Fitting a nanobody to the strand face of a MoaD/ThiS family protein

This site posed a problem of mixed chemistry. On the target, a MoaD/ThiS family protein from Spirochaetaceae, aromatic and aliphatic side chains shared a surface with lysines, asparagines and a histidine. A binder had to cover the greasy parts while accommodating polar groups that would otherwise pair with water.

Target sequence: MSAGVVKVKTFATLSTLFPSVPDFPLQTGDRVLDIMNRMGIPPKKVTIIFVNNVHAEPHSPLKDGDVLGLFPPIGGG

Starting nanobody: QVQLQESGGGSVQPGGSLTLSCAASGYDGIILLMGWFRQAPGKENEGVAAIEFERNIPTYADSVKGRFTISRDNAKDTVYLRMNSLKPEDTAIYYCASASWDTEVRDFFEYWGQGTQVTVSS

Structure prediction before any mutation:
């Protein structure tokens, strides 16, 4: 069920493999990990997560209008 | 206008040490993290070290753990990379990068410096 959109920003070397998506479809109950799975981003490829300006976790919930920042592992990958 | 200025690069013999610095200026927002990436000739860009500003938590590439230390100035907006026990494999252009949050536009911004050369050869 649609619950709006989130902006997904991927950074540094992660963005080469998984480009940012300005209006990624959000479903009711989506968490960060759910967005990553639908984008095909393996969890091991993301070390640091922000939702807006706040550090977040794979289990963190998302809402319409959130901006999700995904950062790669440094040197591991 | 945001600018990242690297310094401290140079040439050293294997086993030597160098300290890189990166000064950030012109930010109109919250710096979330800063870090170092490197690119050797013919190689892809790779992450070396990064530090989260809020939690002051460093992360390192496996190839540099125990040899490199990232730190930040307590006055903020400057990070350092202390590189010890340097190897020829560490030869690369080292780039400073940052990610910030702009509260007004509610978005992330990524910035890169111009790079500084580090050469490790006997």
């Amino acid at each position: 069920m649609s619950a709006g959109v989130v902006k997904v920003k991927t950074f540094a070397t992660l963005s080469t493999l998984f480009p940012s998506v300005p209006d990624f479809p959000l479903q009711t109950g989506d968490r960060v990990l759910d967005i990553m799975n639908r984008m095909g981003i393996p969890p091991k490829k993301v070390t640091i997560i922000f939702v807006n300006n706040v550090h977040a976790e794979p289990h963190s919930p998302l809402k319409d209008g959130d901006v999700l920042g995904l950062f790669p592992p440094i040197g591991g990958g | 206008q945001v600018q990242l200025q690297e310094s401290g690069g140079g040439s050293v013999q294997p086993g030597g040490s160098l300290t890189l610095s990166c000064a950030a200026s012109g930010y109109d927002g919250i710096i979330l993290l800063m870090g170092w990436f490197r690119q050797a000739p013919g190689k892809e860009n790779e992450g070396v070290a990064a530090i989260e500003f809020e939690r002051n938590i460093p992360t390192y590439a496996d190839s540099v753990k125990g040899r490199f230390t990232i730190s930040r100035d307590n006055a903020k907006d400057t990070v350092y990379l202390r590189m010890n026990s340097l190897k020829p494999e560490d030869t690369a252009i080292y780039y400073c990068a940052s990610a910030s949050w702009d509260t007004e536009v509610r978005d992330f911004f990524e910035y890169w410096g111009q790079g500084t050369q580090v050469t490790v050869s006997s």

All structures and binding outcomes here were estimated by computer, and none was measured. Numbering runs sequentially along each chain, without an antibody scheme. Replacements were always in the nanobody, and each variant was built from and compared with the reference, meaning the best design so far.

With aspartate in place of Glu52 and valine in place of Ala99, the nanobody was predicted to bind more tightly. Glu52 in CDR2 had rested against the target's Ile48, whereas the shorter aspartate hydrogen-bonded to the target's His55, as did the nanobody's Glu54. In CDR3, valine kept alanine's contact with target Phe71 and also reached Phe11. Either change could have helped, and both entered the reference.

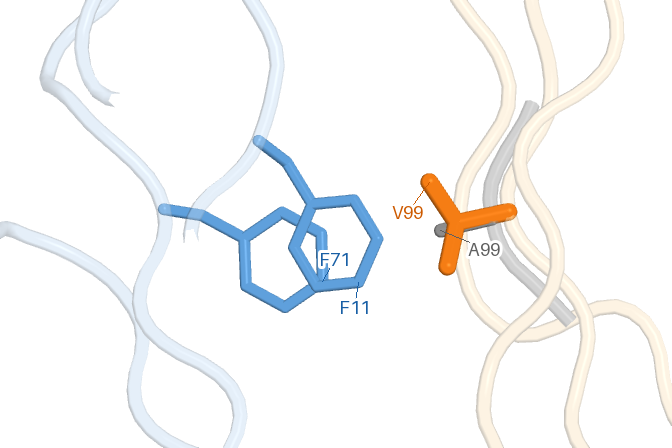
Valine in place of Ala99 beside target Phe11 and Phe71, with old side chains gray, new ones orange and target residues blue in all close-ups. Here and below, any dashes link polar atoms that lie close in one sampled model; a bond that most other predictions lack is treated as absent in the text.

Methionine in place of Ala50, lysine in place of Asp107 and glutamine in place of Phe108 gave a variant predicted to bind more weakly. Reversing the charge at 107 removed salt bridges to the target's Lys7 and Lys9. Glutamine hydrogen-bonded to the target backbone but covered less surface than the ring, losing Phe50. These losses probably outweighed methionine's added contact with target Phe71.

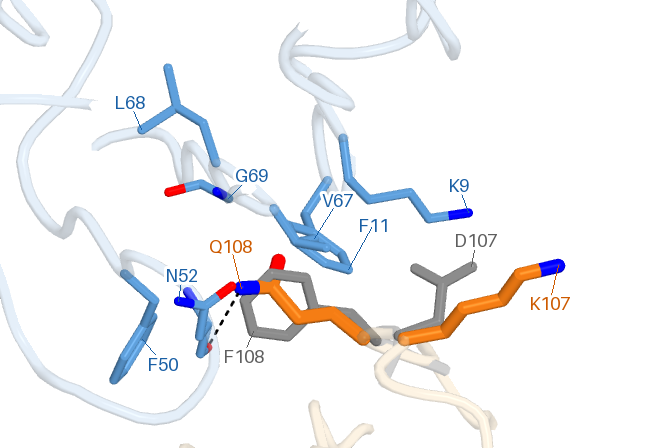
Glutamine in place of Phe108 and lysine in place of Asp107, with target Lys9, Phe11, Phe50 and Val67.

A variant with aspartate in place of Ala50 and glutamine in place of Val99 was predicted to bind far more weakly. No reliable complex emerged. Ala50 had faced target Ile74, and Val99 had faced Phe11 and Phe71, so the cost of burying polar groups against hydrocarbon was a plausible cause.

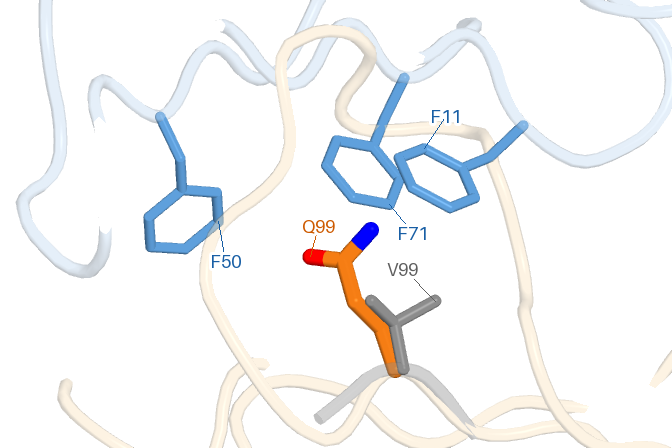
Glutamine in place of Val99, overlaid on the reference pose near target Phe11, Phe50 and Phe71.

Next came glycine in place of Asp52, leucine in place of Val99, threonine in place of Arg106 and valine in place of Phe108, together predicted to bind more weakly. Leucine kept the same partners. However, glycine lost the hydrogen bond to target His55, threonine lost those to target Asn52 and Gly65, and valine no longer reached target Phe50, Asn52, Val67 or Gly69. The cost may have been spread among them.

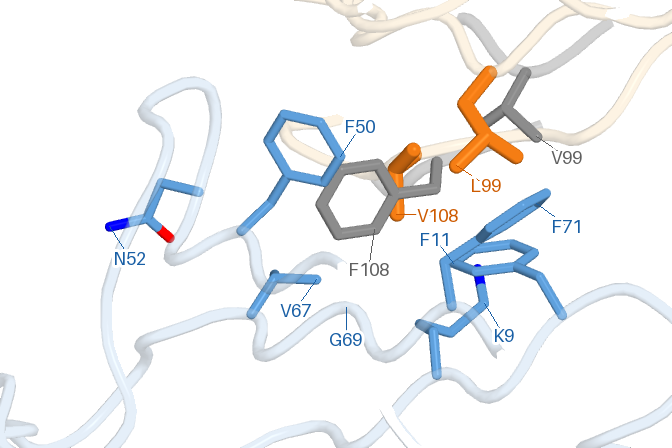
Valine in place of Phe108 and leucine in place of Val99, with target Lys9, Phe11, Phe50 and Phe71.

Arginine in place of Ala50 and lysine in place of Arg55 left the nanobody predicted to bind far more weakly. The model could not place it with confidence. Lysine preserved the charge beside target His55, so suspicion fell mainly on the long, charged arginine introduced next to target Ile74.

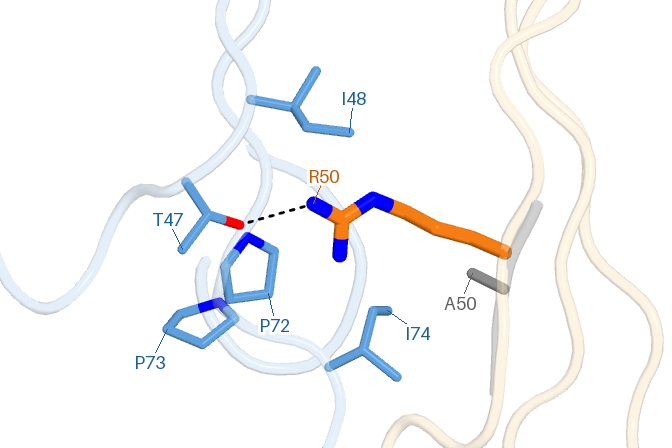
Arginine in place of Ala50, with target Thr47, Ile48 and Ile74.

Another variant combined aspartate in place of Leu33, methionine in place of Glu54, tyrosine in place of Arg55 and glutamate in place of Trp101. It was predicted to bind far more weakly, with no dependable pose. Leu33 in CDR1 had covered target Ile48, Phe50 and Phe71, while Trp101 had lain across target Asn52, Asn53 and Val67. Turning both into acids probably mattered more than the changes beside target His55.

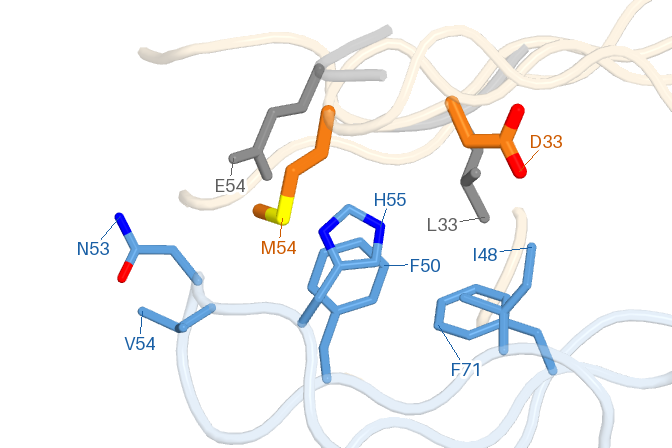
Aspartate in place of Leu33 and methionine in place of Glu54, overlaid on the reference pose near target Ile48, Phe50, His55 and Phe71.

Given tyrosine in place of Ile30 and serine in place of Asp52, the design was predicted to bind more weakly. Ile30 had only grazed target Asn53, and tyrosine found no lasting partner. Serine did not maintain the hydrogen bond to target His55, and the one from Glu54 disappeared too, which offered the likelier explanation.

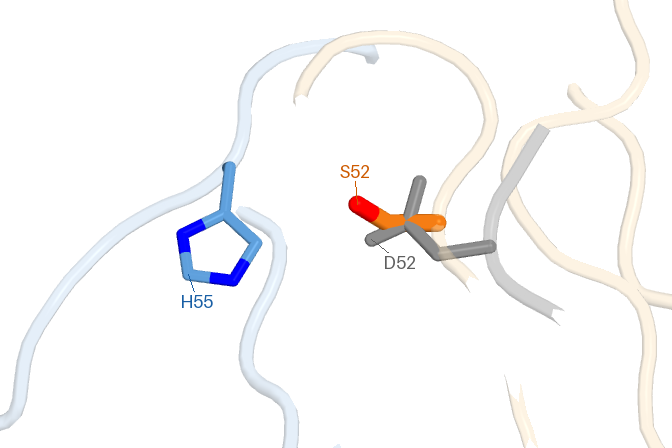
Serine in place of Asp52 near target His55.

Tyrosine in place of Leu32, paired with proline in place of Asp52, was predicted to bind far more weakly. Tyrosine kept target Phe50 and added a hydrogen bond to the backbone of Asn53. Proline touched target Ile48, but the hydrogen bonds to His55 vanished, and Leu33 lost its contacts with target Ile48 and Phe50. The new rings may have disturbed how the two loops sat.

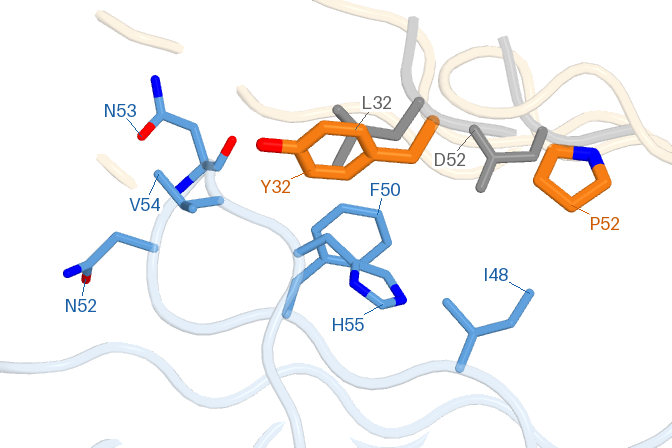
Tyrosine in place of Leu32 and proline in place of Asp52, with target Ile48, Phe50, Asn53 and His55.

The variant carrying glycine in place of Glu54, leucine in place of Phe108, tyrosine in place of Phe109 and aspartate in place of Glu110 was predicted to bind more tightly. The contacts did not explain this well. Glycine gave up target His55, aspartate lost a hydrogen bond to target Ala12, and Arg106 lost its hydrogen bonds. Leucine covered less than phenylalanine, though it retained target Phe11, Val67 and the backbone hydrogen bond to Lys9. Gains were modest, with Leu32 meeting target Asn53, Asp107 settling against Lys7 and Tyr109 brushing Phe11. This variant became the reference.

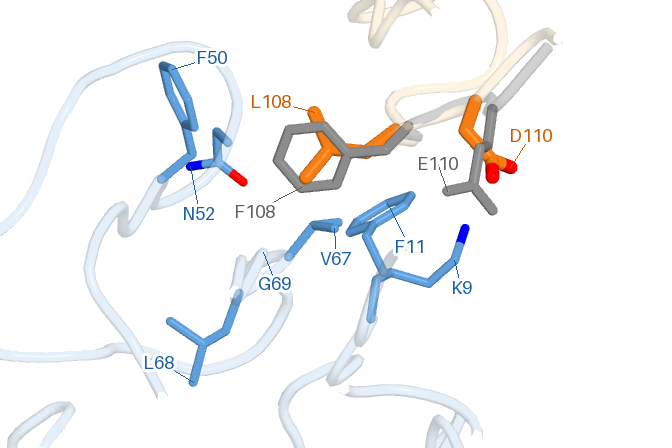
Leucine in place of Phe108 and aspartate in place of Glu110, with target Lys9, Phe11, Phe50 and Val67.

With methionine in place of Arg106 and tryptophan in place of Asp107, the nanobody was predicted to bind more weakly. Position 106 was marginal before and after. Tryptophan lay against target Lys7, Lys9 and Val67 but could not pair with the lysines' charges. A new salt bridge from Asp110 to target Lys9 apparently did not compensate.

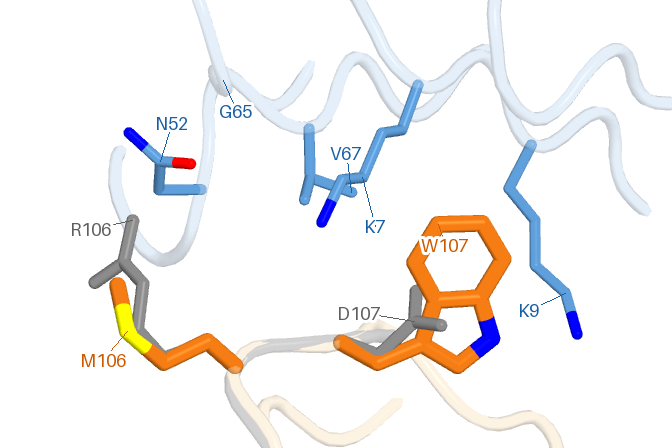
Tryptophan in place of Asp107 and methionine in place of Arg106, with target Lys7, Lys9 and Val67.

Phenylalanine in place of Leu32, isoleucine in place of Arg106 and valine in place of Leu108 produced a design predicted to bind more weakly. The ring at 32 extended to target Val54 and His55, while isoleucine only skimmed Val67. Valine kept the backbone hydrogen bond to target Lys9 but lost Val67, suggesting that it was too short for this position.

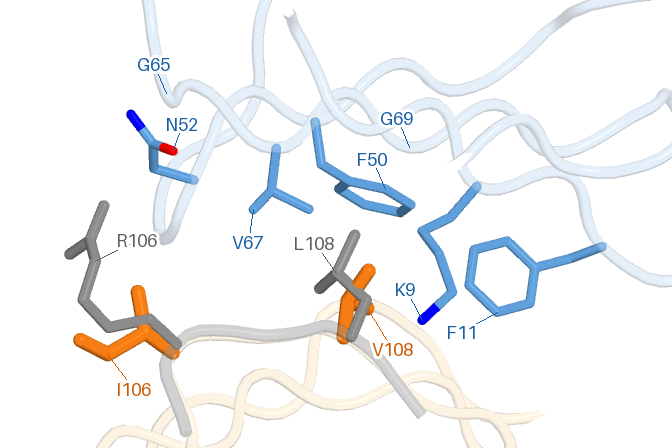
Valine in place of Leu108 and isoleucine in place of Arg106, with target Lys9, Phe11 and Val67.

A design with glutamine in place of Leu33 and asparagine in place of Arg106 was predicted to bind more weakly. Glutamine lost target Phe50 and made only faint contact with Ile48 and Phe71. Since 106 had little contact to lose, the poorly covered hydrophobic patch seemed responsible, despite new framework contacts with target Gly75.

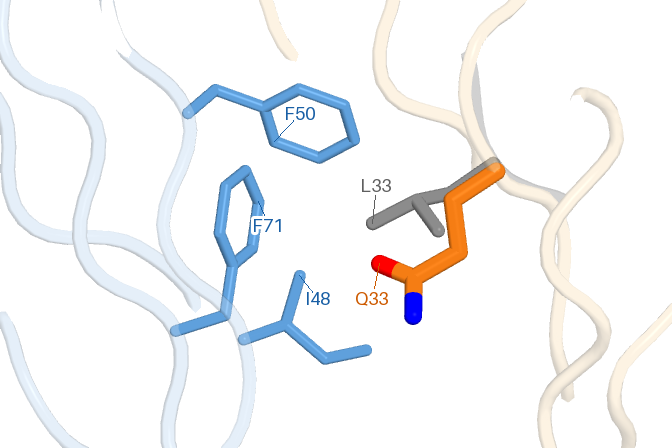
Glutamine in place of Leu33, with target Ile48, Phe50 and Phe71.

Valine in place of Ala50, leucine in place of Arg55 and glutamate in place of Arg106 left predicted binding about the same, and the reference stayed. Valine still met target Ile74. Leucine still leaned on target His55, though the salt bridge to Glu57 was gone. That bridge and the positive charge at 106 both looked dispensable, unless valine offset their loss.

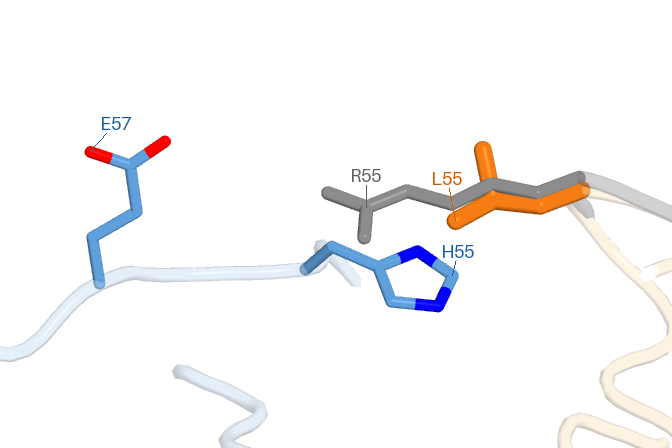
Leucine in place of Arg55, with target His55 and Glu57.

The combination of glutamine in place of Gly54, leucine in place of Val99, proline in place of Arg106 and glutamate in place of Asp110 was predicted to bind more weakly. The contacts did not show why, since most changes added some. Glutamine and glutamate hydrogen-bonded to the target backbone at Asn53 and Ala12 respectively, and leucine reached target Phe11 and Phe50 as well as Phe71. Proline lost contact and might have strained CDR3.

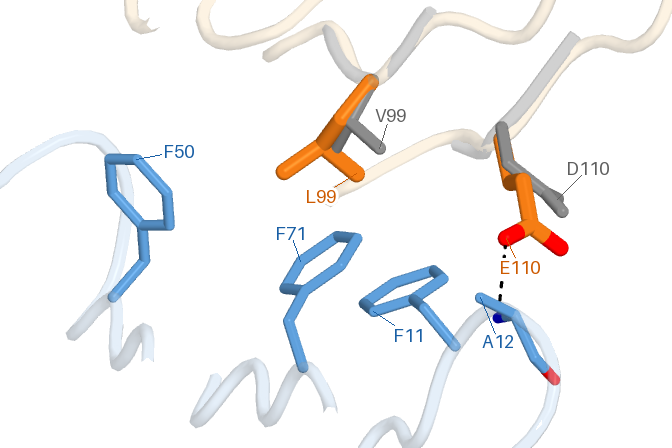
Leucine in place of Val99 and glutamate in place of Asp110, with target Phe11, Ala12, Phe50 and Phe71.

With leucine in place of Ile30, isoleucine in place of Ala50 and tyrosine in place of Thr59, the nanobody was predicted to bind more tightly. Position 30 remained peripheral. Isoleucine spanned target Phe71 and Ile74, where alanine had reached only Ile74. Threonine had scarcely met Ile74, but tyrosine spread over it and target Thr47 and Ile48. Fuller coverage of this largely nonpolar surface by CDR2 was the probable gain, and all three replacements were carried forward.

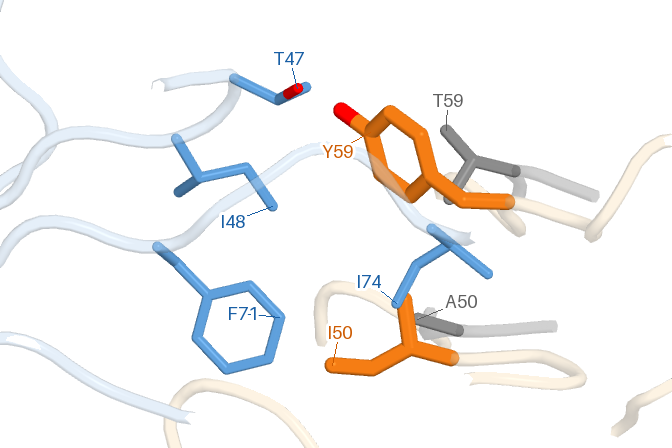
Tyrosine in place of Thr59 and isoleucine in place of Ala50, with target Thr47, Ile48, Phe71 and Ile74.

Asparagine in place of Leu33 and tyrosine in place of Asp107 gave a variant predicted to bind far more weakly. Asparagine made only glancing contact with target Ile48, Phe50 and Phe71, and tyrosine touched target Lys7 and Lys9 without salt bridges. Losing hydrophobic packing and charge pairing together could account for the large drop.

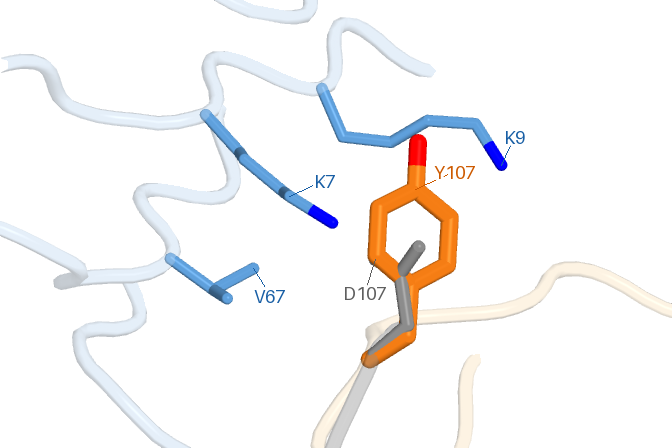
Tyrosine in place of Asp107, with target Lys7, Lys9 and Val67.

Carrying asparagine in place of Arg106 and leucine in place of Asp110, the design was predicted to bind more weakly. The contacts gave little clue, as 106 stayed marginal and leucine met target Phe11 just as aspartate had. An acid at 110 may have suited the nearby target Lys9 better.

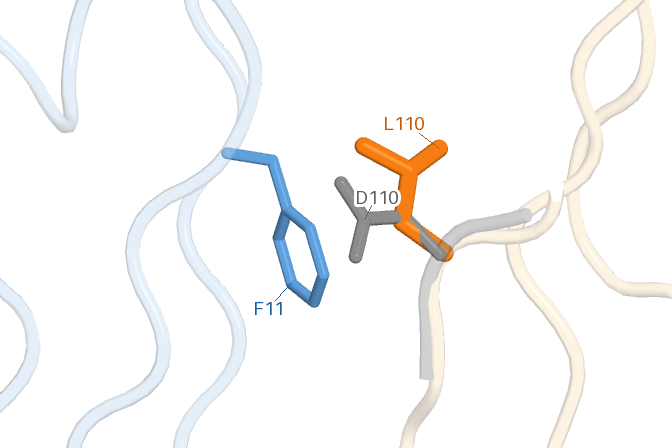
Leucine in place of Asp110 beside target Phe11.

Isoleucine in place of Leu30, alanine in place of Ile50, phenylalanine in place of Leu108 and glutamate in place of Asp110 restored starting residues, and the result was predicted to bind more weakly. Phenylalanine regained its broad footprint, and Arg106 its hydrogen bonds. However, the backbone hydrogen bond from 108 to target Lys9 was lost, alanine fell short of target Phe71, and glutamate hardly met Phe11. Those losses seemed to matter more.

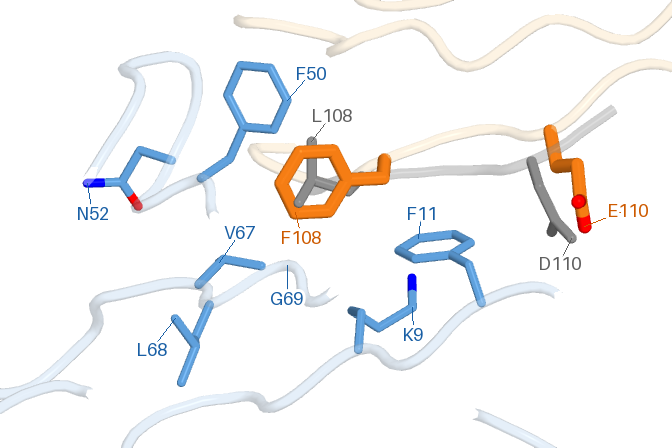
Phenylalanine in place of Leu108 and glutamate in place of Asp110, with target Lys9, Phe11, Phe50 and Val67.

A variant with isoleucine in place of Leu33, tyrosine in place of Arg55 and aspartate in place of Asn56 was predicted to bind about as tightly as the reference, which was retained. Isoleucine preserved the packing against target Ile48, Phe50 and Phe71, tyrosine still rested on target His55, and 56 stayed clear of the interface.

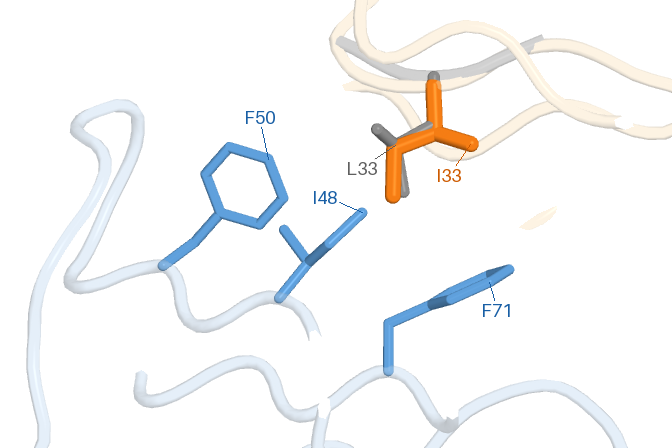
Isoleucine in place of Leu33, with target Ile48, Phe50 and Phe71.

The best design overall differed from the start by Leu30, Ile50, Asp52, Gly54, Tyr59, Val99, Leu108, Tyr109 and Asp110. It was predicted to bind far more tightly than the starting nanobody, with a confidently modelled interface.

Final nanobody: QVQLQESGGGSVQPGGSLTLSCAASGYDGLILLMGWFRQAPGKENEGVAIIDFGRNIPYYADSVKGRFTISRDNAKDTVYLRMNSLKPEDTAIYYCASVSWDTEVRDLYDYWGQGTQVTVSS

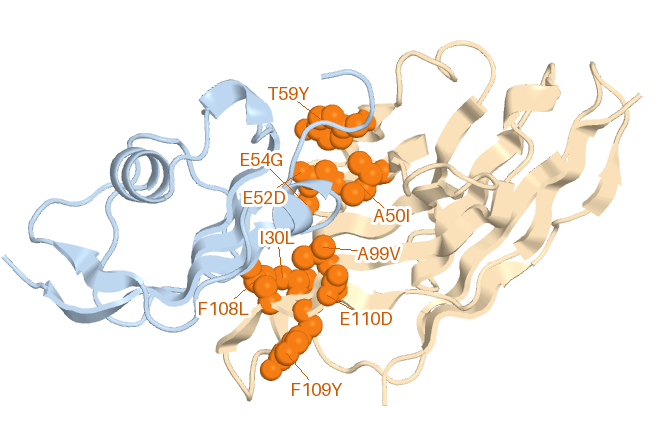
The whole final complex, with the target pale blue, the nanobody pale orange and side chains that differ from the start as orange spheres.

Because replacements came in groups, the lessons for single positions remained inferences. The predictions favored hydrophobic cover over the target's Phe11, Ile48, Phe50, Phe71 and Ile74, supplied by leucine or isoleucine at nanobody position 33, isoleucine at 50, tyrosine at 59 and valine at 99. They also favored leucine at 108, which touched target Phe11 and Val67 while its backbone paired with Lys9. Leu32 and Trp101 covered the adjoining surface. Around this core, the preferred polar residues were Asp107 facing target Lys7 and Lys9, Asp52 facing target His55 and, less certainly, Asp110. Positions 55 and 106 appeared more tolerant.

The predictions argued against polar or charged side chains at 33, 50 and 99, against removing the acid at 52 or 107, and against shrinking 108 to valine. They gave no consistent reward for extra bulk or extra contacts alone.